# Reshaping a minibinder against a Trm112p-like protein

The target was a Trm112p-like protein from flowering plants (Mesangiospermae), or possibly one domain of it.

Target sequence: MRLFTHNMLSSNIKGVSNGFPLRIEVEQVLEKQVDFNPDFVKNLFPKLEWKALVDGARTLGYAELPEEADSSMLESEEFLRKVHHALLELHLEEGALTCPETGRKFPVTKGIPNMLLHEDEV

Starting 66-residue minibinder: QKEYFLVNIFDKNANLRKTYFVDPKKTETVKFKDGDKEYTFVFDEDAGDITDPDGIPITTVLVQVQ

Structure prediction before any mutation:
Amino acid sequence: MRLFTHNMLSSNIKGVSNGFPLRIEVEQVLEKQVDFNPDFVKNLFPKLEWKALVDGARTLGYAELPEEADSSMLESEEFLRKVHHALLELHLEEGALTCPETGRKFPVTKGIPNMLLHEDEV
Amino acid sequence: QKEYFLVNIFDKNANLRKTYFVDPKKTETVKFKDGDKEYTFVFDEDAGDITDPDGIPITTVLVQVQ
Repeated sequence: MRLFTHNMLSSNIKGVSNGFPLRIEVEQVLEKQVDFNPDFVKNLFPKLEWKALVDGARTLGYAELPEEADSSMLESEEFLRKVHHALLELHLEEGALTCPETGRKFPVTKGIPNMLLHEDEV
Repeated sequence: QKEYFLVNIFDKNANLRKTYFVDPKKTETVKFKDGDKEYTFVFDEDAGDITDPDGIPITTVLVQVQ
């Protein structure tokens, strides 16, 4: 799972009103190079939940993102490369995603979040 | 209820282009065109083959559908 995916994931358990961000538990992280596309990062930036990305990146072992960011920083190639790295090049291969309201754990195996709900959760 | 890989494919401008529901118990091949380029994704029970081989951003999660 990349943080690009994590930034879009919420707990959809019945009765949960604030299931975002999911808390990351790490068993294995992999790094995989992805060709840099500055336009992707620029266009995605206004849609990002920035704090969730920063906190998620730190949990995956990458602490170079600023705690706060705005659109003026999109002029910096250094900033764009850091966002690109955090979003697309860090992979949670094995671990869990935890609902912040209920504490329910969703396993991540082979890089895929298992978001299946139990019968009593729907 | 059926279980699927929910696969979202984005373009180079971060726009959602395609959504697929892929059977996690079968090998499925998906072709996606972005301009003049054609990309081939192979999805199988070893979910580790669900990657972004050509720099196309994708998201993949296991979900159930009614």

The target's site combined a largely hydrophobic helical surface, including Phe4, Met8, Phe40 and Leu44, with loop residues at the amino terminus and from Ile112 to Leu117. No binding was measured; all structures and effects here came from structure prediction. Each trial altered the incumbent, the best design up to that point.

## The binder's contacts with the helical surface

Against the target, the p.Phe10Arg/p.Gly55Ser variant was predicted to perform far worse than the incumbent. Binder Phe10, in the first strand, had rested against target Phe4 and Met8, while Gly55 only grazed target Val34. The variant could not be placed reliably. Putting a charge on a hydrophobic patch was a plausible cause, though the serine may have contributed.

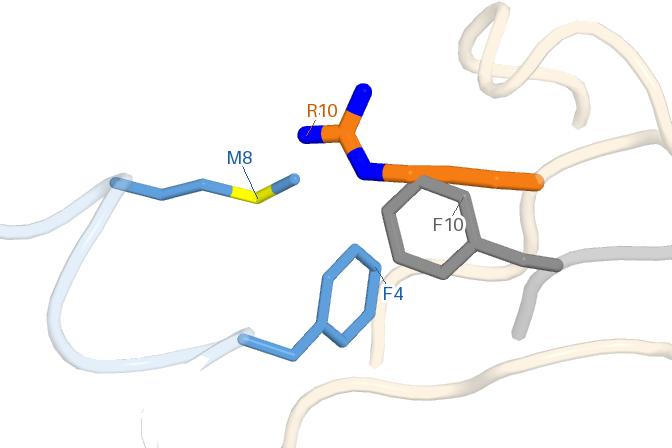
Position 10 in p.Phe10Arg beside target Phe4 and Met8, with the old side chain gray, the new one orange and target residues blue. These views use one predicted model apiece and draw its polar contacts as dashes; the description keeps to bonds found in a majority of the models.

In the next trial, p.Asp11Glu/p.Ala14Leu made predicted binding much weaker. Both positions lay in one binder loop. Asp11 had brushed target Phe40, and glutamate found no steady partner. Leucine touched target Phe40, Asn43 and Leu44, as alanine had, but binder Lys12 and Asn13 lost backbone hydrogen bonds to target Asn37, Phe40 and Asn43, suggesting a displaced loop.

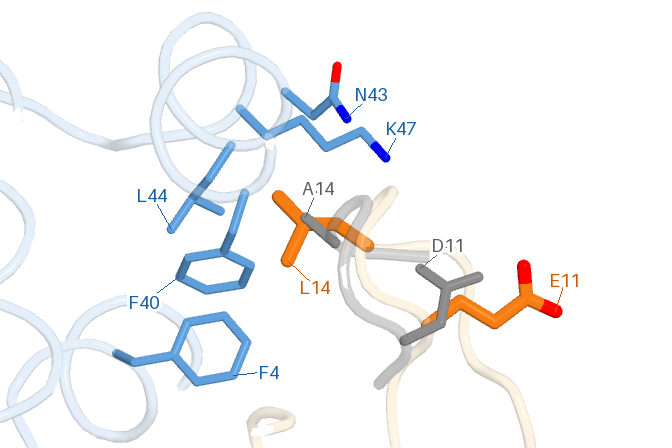
The p.Asp11Glu/p.Ala14Leu replacements with target Phe40, Asn43 and Leu44.

With p.Phe10Ile/p.Asp52Glu, the binder was expected to bind far less tightly. Glu52 preserved the salt bridge to target Arg2, but Ile10 reached only target Phe4, leaving Met8. The binder's loop exchanged backbone hydrogen bonds to target Asn37 and Asn43 for bonds to Lys47. A smaller, branched side chain may have filled the aromatic ring's space poorly, although it was not tested alone.

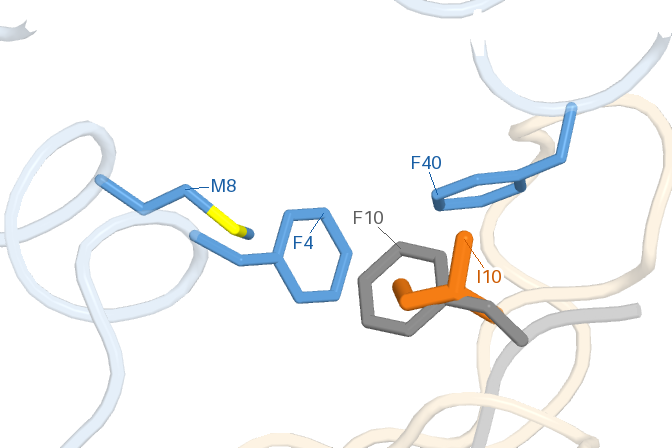
The p.Phe10Ile replacement near target Phe4, Met8 and Phe40.

## Along the binder's sixth strand and nearby positions

For the p.Thr59Leu/p.Leu62Ser variant, the computed strength of binding shrank. Binder Thr59 had lain against target Phe4 and Thr5, whereas leucine merely skimmed Arg2. Binder Leu62 had paired its backbone with target Pro113 and Met115 and leaned on Asn114 and Leu116; serine kept only glancing contacts. Binder Asp52 and Thr60 also lost their partners, as though the whole strand had loosened.

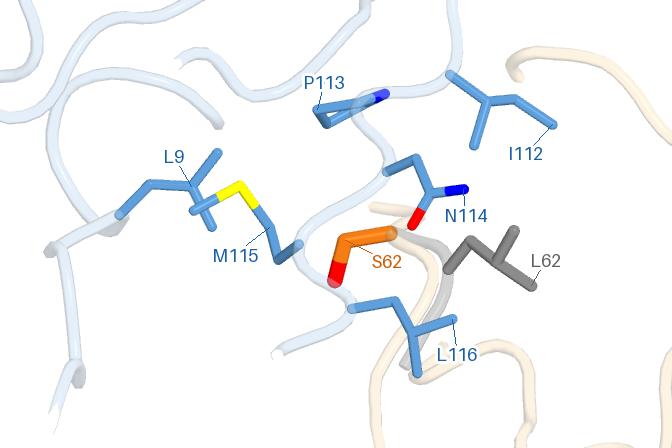
The p.Leu62Ser replacement alongside target Pro113, Asn114, Met115 and Leu116.

As a result of p.Gly55Leu/p.Pro57Thr, predicted affinity toward the target was gained, and this variant became the incumbent. Leu55 reached target Asn37, while Thr57 kept proline's contacts with target Phe4 and Phe40 but gave up Leu88. Threonine suits a strand and restores the backbone NH that proline lacks, which may have helped, but this trial could not apportion the credit.

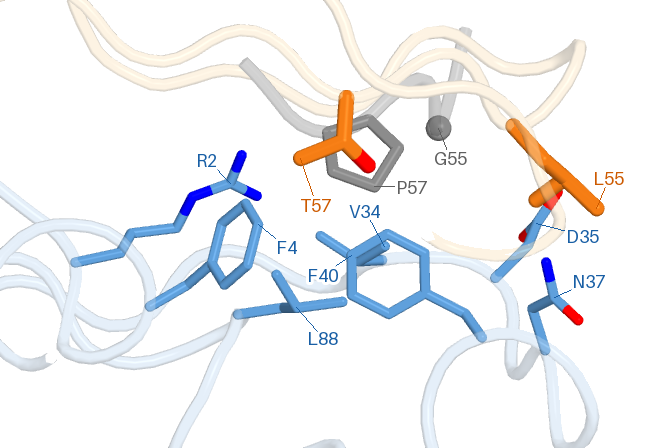
The p.Gly55Leu/p.Pro57Thr replacements near target Phe4, Asn37, Phe40 and Leu88.

With the binder carrying p.Phe5Trp, the modelled complex was about as stable as before. Either ring at this first-strand position lay against target Ile112, so the larger one found no new partner. Binder Lys12 lost its backbone bond to target Phe40 at no evident cost. Phe5 was retained.

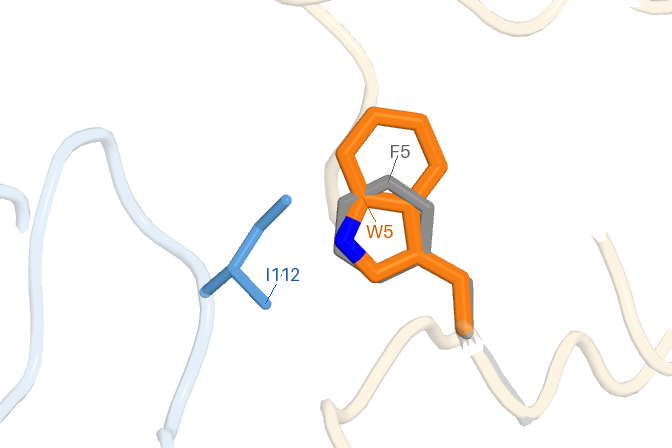
The p.Phe5Trp replacement next to target Ile112.

The p.Gln64Phe variant performed worse than the incumbent in the prediction. Binder Gln64 had touched target Leu116 and Leu117 and hydrogen-bonded to the Leu117 backbone. Phenylalanine kept only the Leu116 contact. Its rigid ring, unable to form that bond, perhaps suited this end of the strand less well than a flexible side chain.

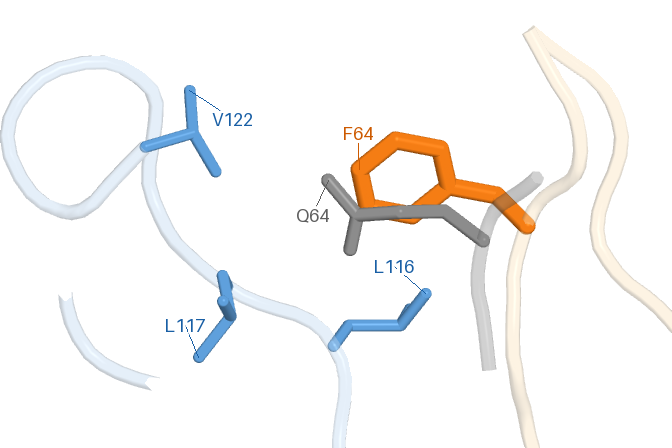
The p.Gln64Phe replacement with target Leu116, Leu117 and Val122.

## Around the target's amino terminus and helices

The replacement p.Asp49Asn made computed binding weaker. In the incumbent, this binder loop aspartate sat against target Arg2 and hydrogen-bonded to its backbone and to Thr5. Asparagine lost these interactions and only brushed target His91. Since the two side chains are nearly the same size, the carboxylate's charge and ability to accept hydrogen bonds probably mattered.

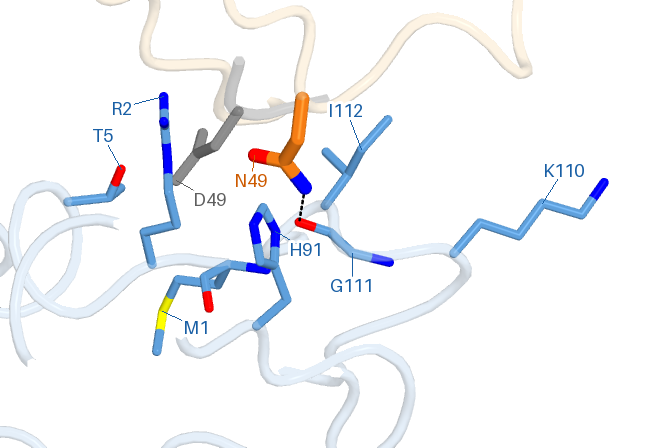
The p.Asp49Asn replacement near target Met1, Arg2, Thr5 and His91.

With p.Leu55Gly, which restored the original glycine, the binder was expected to bind more tightly, and this became the incumbent. The contacts did not explain it: the one with target Asn37 vanished, as did the backbone bond between binder Lys12 and target Phe40. Glycine may have eased a local backbone strain. The earlier gain could now be assigned to Thr57, the only remaining difference from the start.

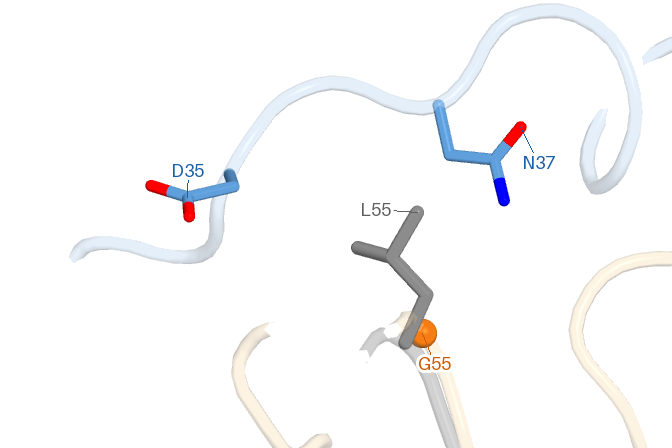
The p.Leu55Gly replacement beside target Asp35 and Asn37.

For the p.Phe10Val/p.Thr57Leu variant, the predicted strength of binding declined. Val10 kept target Phe4 and picked up Phe40 but, like isoleucine, missed Met8. Leu57 traded target Phe4 for Leu88. New polar contacts from binder Asp49 and Ile58 to target Arg2 did not make up the difference. Either replacement could have been responsible.

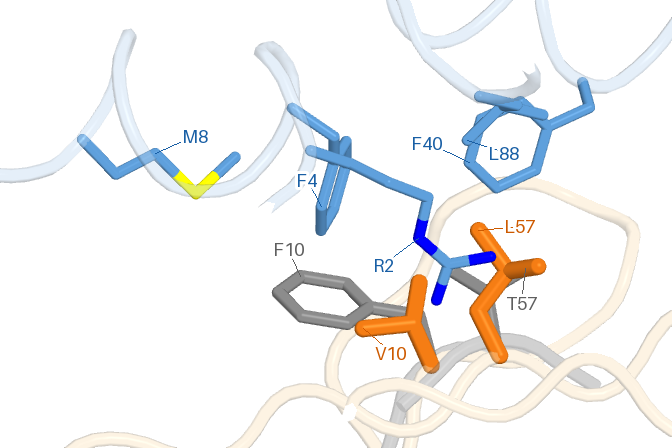
The p.Phe10Val/p.Thr57Leu replacements with target Phe4, Met8, Phe40 and Leu88.

As a result of p.Asp11Tyr, some predicted affinity was lost. Aspartate and tyrosine both made only marginal contact with target Phe40, so the interface offered no explanation. Aspartate often stabilizes turns and may have been supporting the binder's own loop.

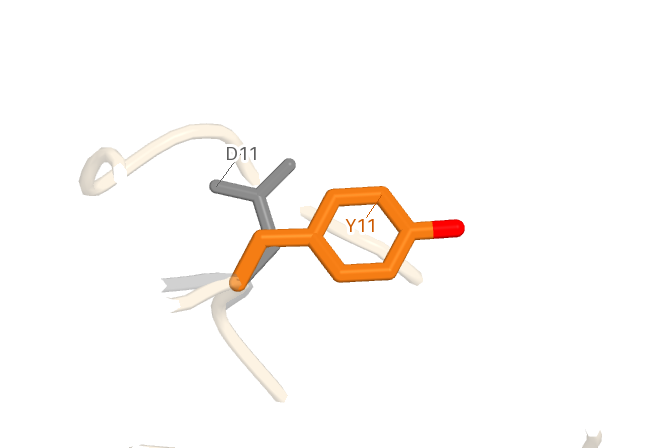
The p.Asp11Tyr replacement, with no target residue near enough to be drawn.

Once the binder acquired p.Thr59Arg, the modelled complex was less stable. Arginine kept target Thr5 and reached Met8 but left Phe4, and binder Asp49 slipped away from target Met1. Leucine at this position had also left Phe4, suggesting that compact threonine fitted this spot better than longer side chains.

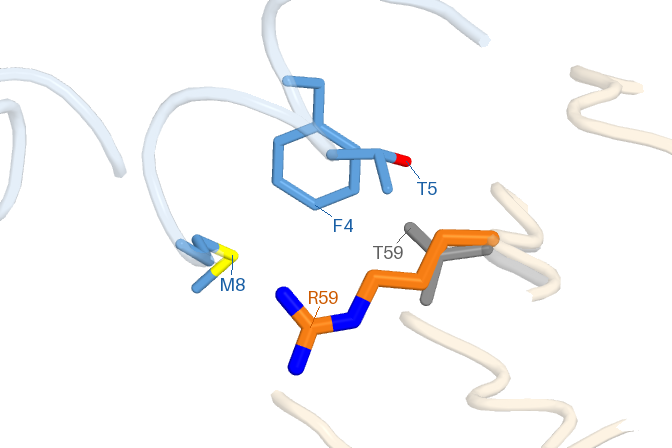
The p.Thr59Arg replacement among target Phe4, Thr5 and Met8.

Against the target, the p.Ile50Ala variant was predicted to perform on par with the incumbent. This residue in the binder's fifth strand hydrogen-bonded to target Arg2 through its backbone, which alanine did equally. The side chain apparently added little to the interface, and Ile50 stayed.

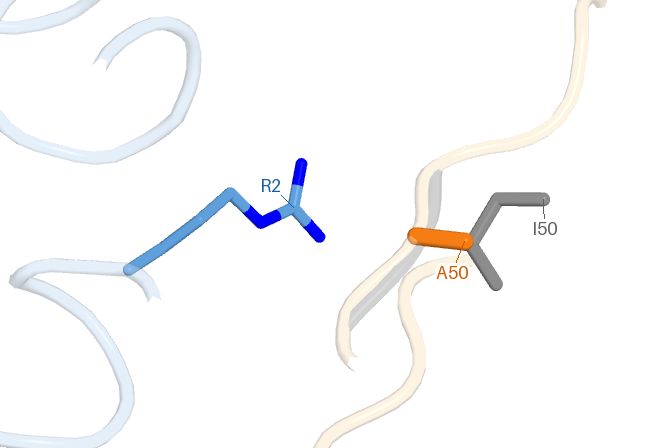
The p.Ile50Ala replacement next to target Arg2.

## The target's Ile112 to Leu117 stretch and the binder's loop

Together, p.Glu3Asp/p.Leu62Phe made predicted binding weaker. Binder Glu3 and Leu62 had both touched target Leu116, and neither new side chain did. Phe62 kept the backbone pairing with target Pro113 and Met115, and binder Gln64 swapped its side-chain hydrogen bond for backbone pairing with Met115 and Leu117. Poorer coverage of hydrophobic Leu116 may have outweighed the added pairing.

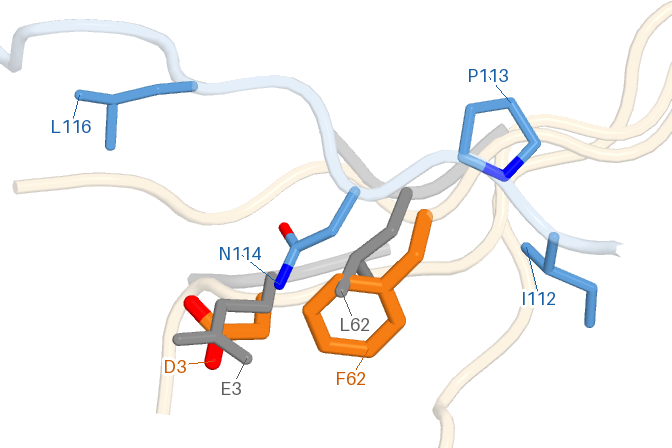
Position 62 in p.Glu3Asp/p.Leu62Phe beside target Pro113, Asn114 and Leu116.

With p.Val61Trp/p.Gln64Met, the binder was expected to bind about as tightly, and neither replacement was kept. Trp61 extended valine's contacts with target Leu9 and Pro113 to Thr5, Met8 and Met115. Met64, like phenylalanine earlier, held target Leu116 but lost Leu117. A gain and a loss may have cancelled, or both changes may have been neutral.

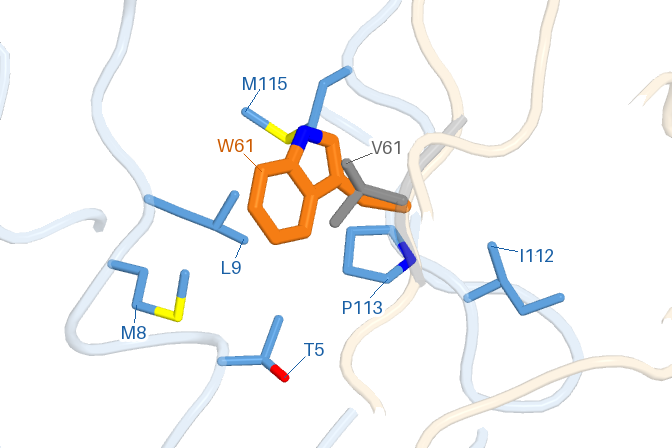
The p.Val61Trp replacement among target Thr5, Met8, Leu9, Pro113 and Met115.

For the p.Ala14Leu/p.Leu62Val variant, the computed strength of binding shrank sharply. Val62 preserved leucine's backbone pairing and its contacts with target Asn114 and Leu116. Leu14 added target Phe4 and Lys47 to alanine's Phe40 and Leu44, yet binder Lys12 and Asn13 again lost their backbone bonds to target Asn37 and Asn43. Suspicion therefore fell on position 14.

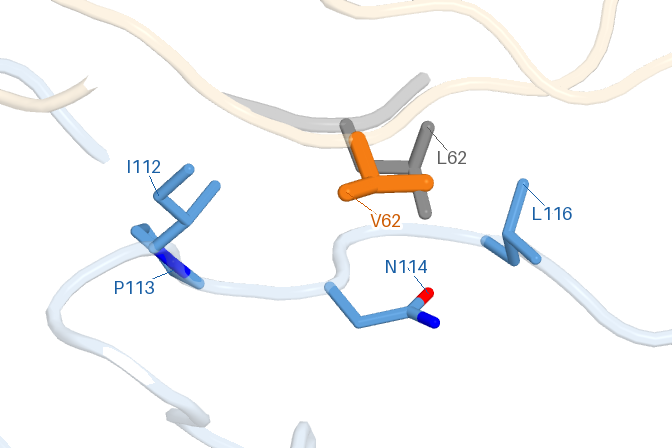
The p.Leu62Val replacement alongside target Ile112, Pro113, Asn114 and Leu116.

Following p.Glu3Ser, predicted affinity was essentially neither gained nor lost. Serine still touched target Leu116, so glutamate's charge and length seemed dispensable at this first-strand position. The incumbent kept Glu3.

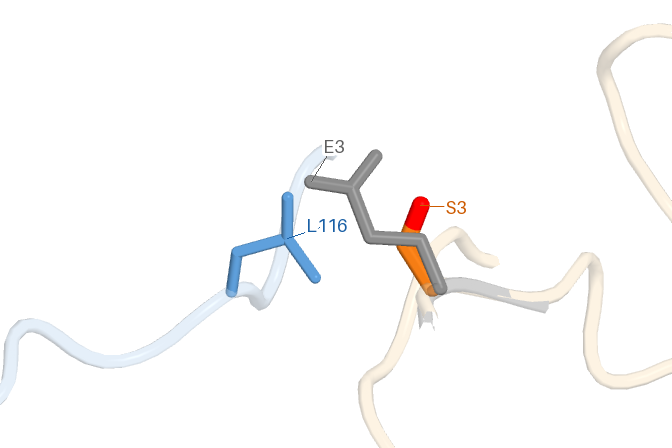
The p.Glu3Ser replacement next to target Leu116.

When the binder carried p.Ala14Leu alone, the modelled complex was far less stable. Leucine touched target Phe4 and Asn43 as well as Phe40 and Leu44, but the backbone bonds from binder Lys12 and Asn13 to target Asn37 and Asn43 broke, as in both other Leu14 variants. This replacement was thus sufficient for a large loss, probably because its bulk pushed the loop off the target.

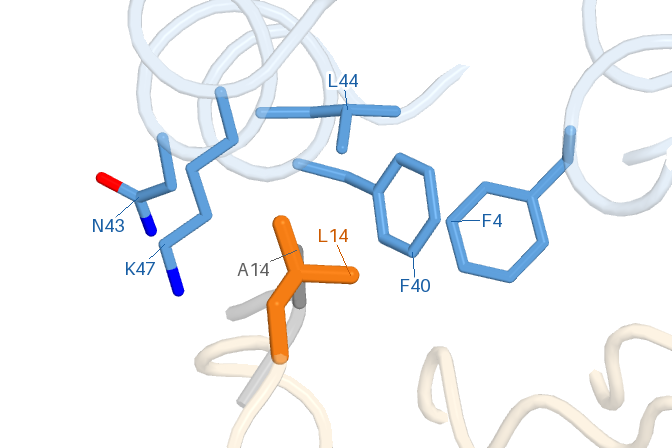
The p.Ala14Leu replacement among target Phe4, Phe40, Asn43, Leu44 and Lys47.

## The interface as a whole

The best design differed from the start only by p.Pro57Thr. It was predicted to bind far better than the starting design, with a confidently modelled interface.

Final sequence: QKEYFLVNIFDKNANLRKTYFVDPKKTETVKFKDGDKEYTFVFDEDAGDITDPDGITITTVLVQVQ

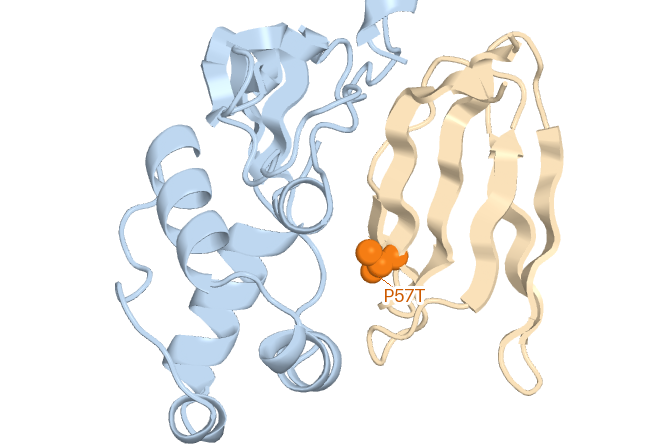
The final complex, with the target pale blue, the binder pale orange and the altered side chain, Thr57, as orange spheres.

On the target's helical surface, the predictions favored threonine over proline at binder position 57, against Phe4 and Phe40, with compact Thr59 nearby and glycine rather than leucine at 55. They favored a small Ala14, leaving the binder's loop able to hydrogen-bond to target Asn37 and Asn43, and Asp11 within that loop. Every variant lacking aromatic Phe10 fared worse, though each carried a second replacement.

At the target's amino terminus, they favored the carboxylate of binder Asp49. Along the target's Pro113 to Leu117 stretch, they favored backbone pairing at binder position 62, an aliphatic side chain there covering target Leu116, and glutamine over phenylalanine at 64. Binder positions 3, 5 and 50 tolerated serine, tryptophan and alanine, respectively.

The changes to avoid, by these predictions, were bulk at binder position 14, a long charged side chain at 59, loss of the charge at 49, and aromatic rings at 11 or 64. Extra contacts were a poor bargain when they came at the cost of the loop's backbone hydrogen bonds.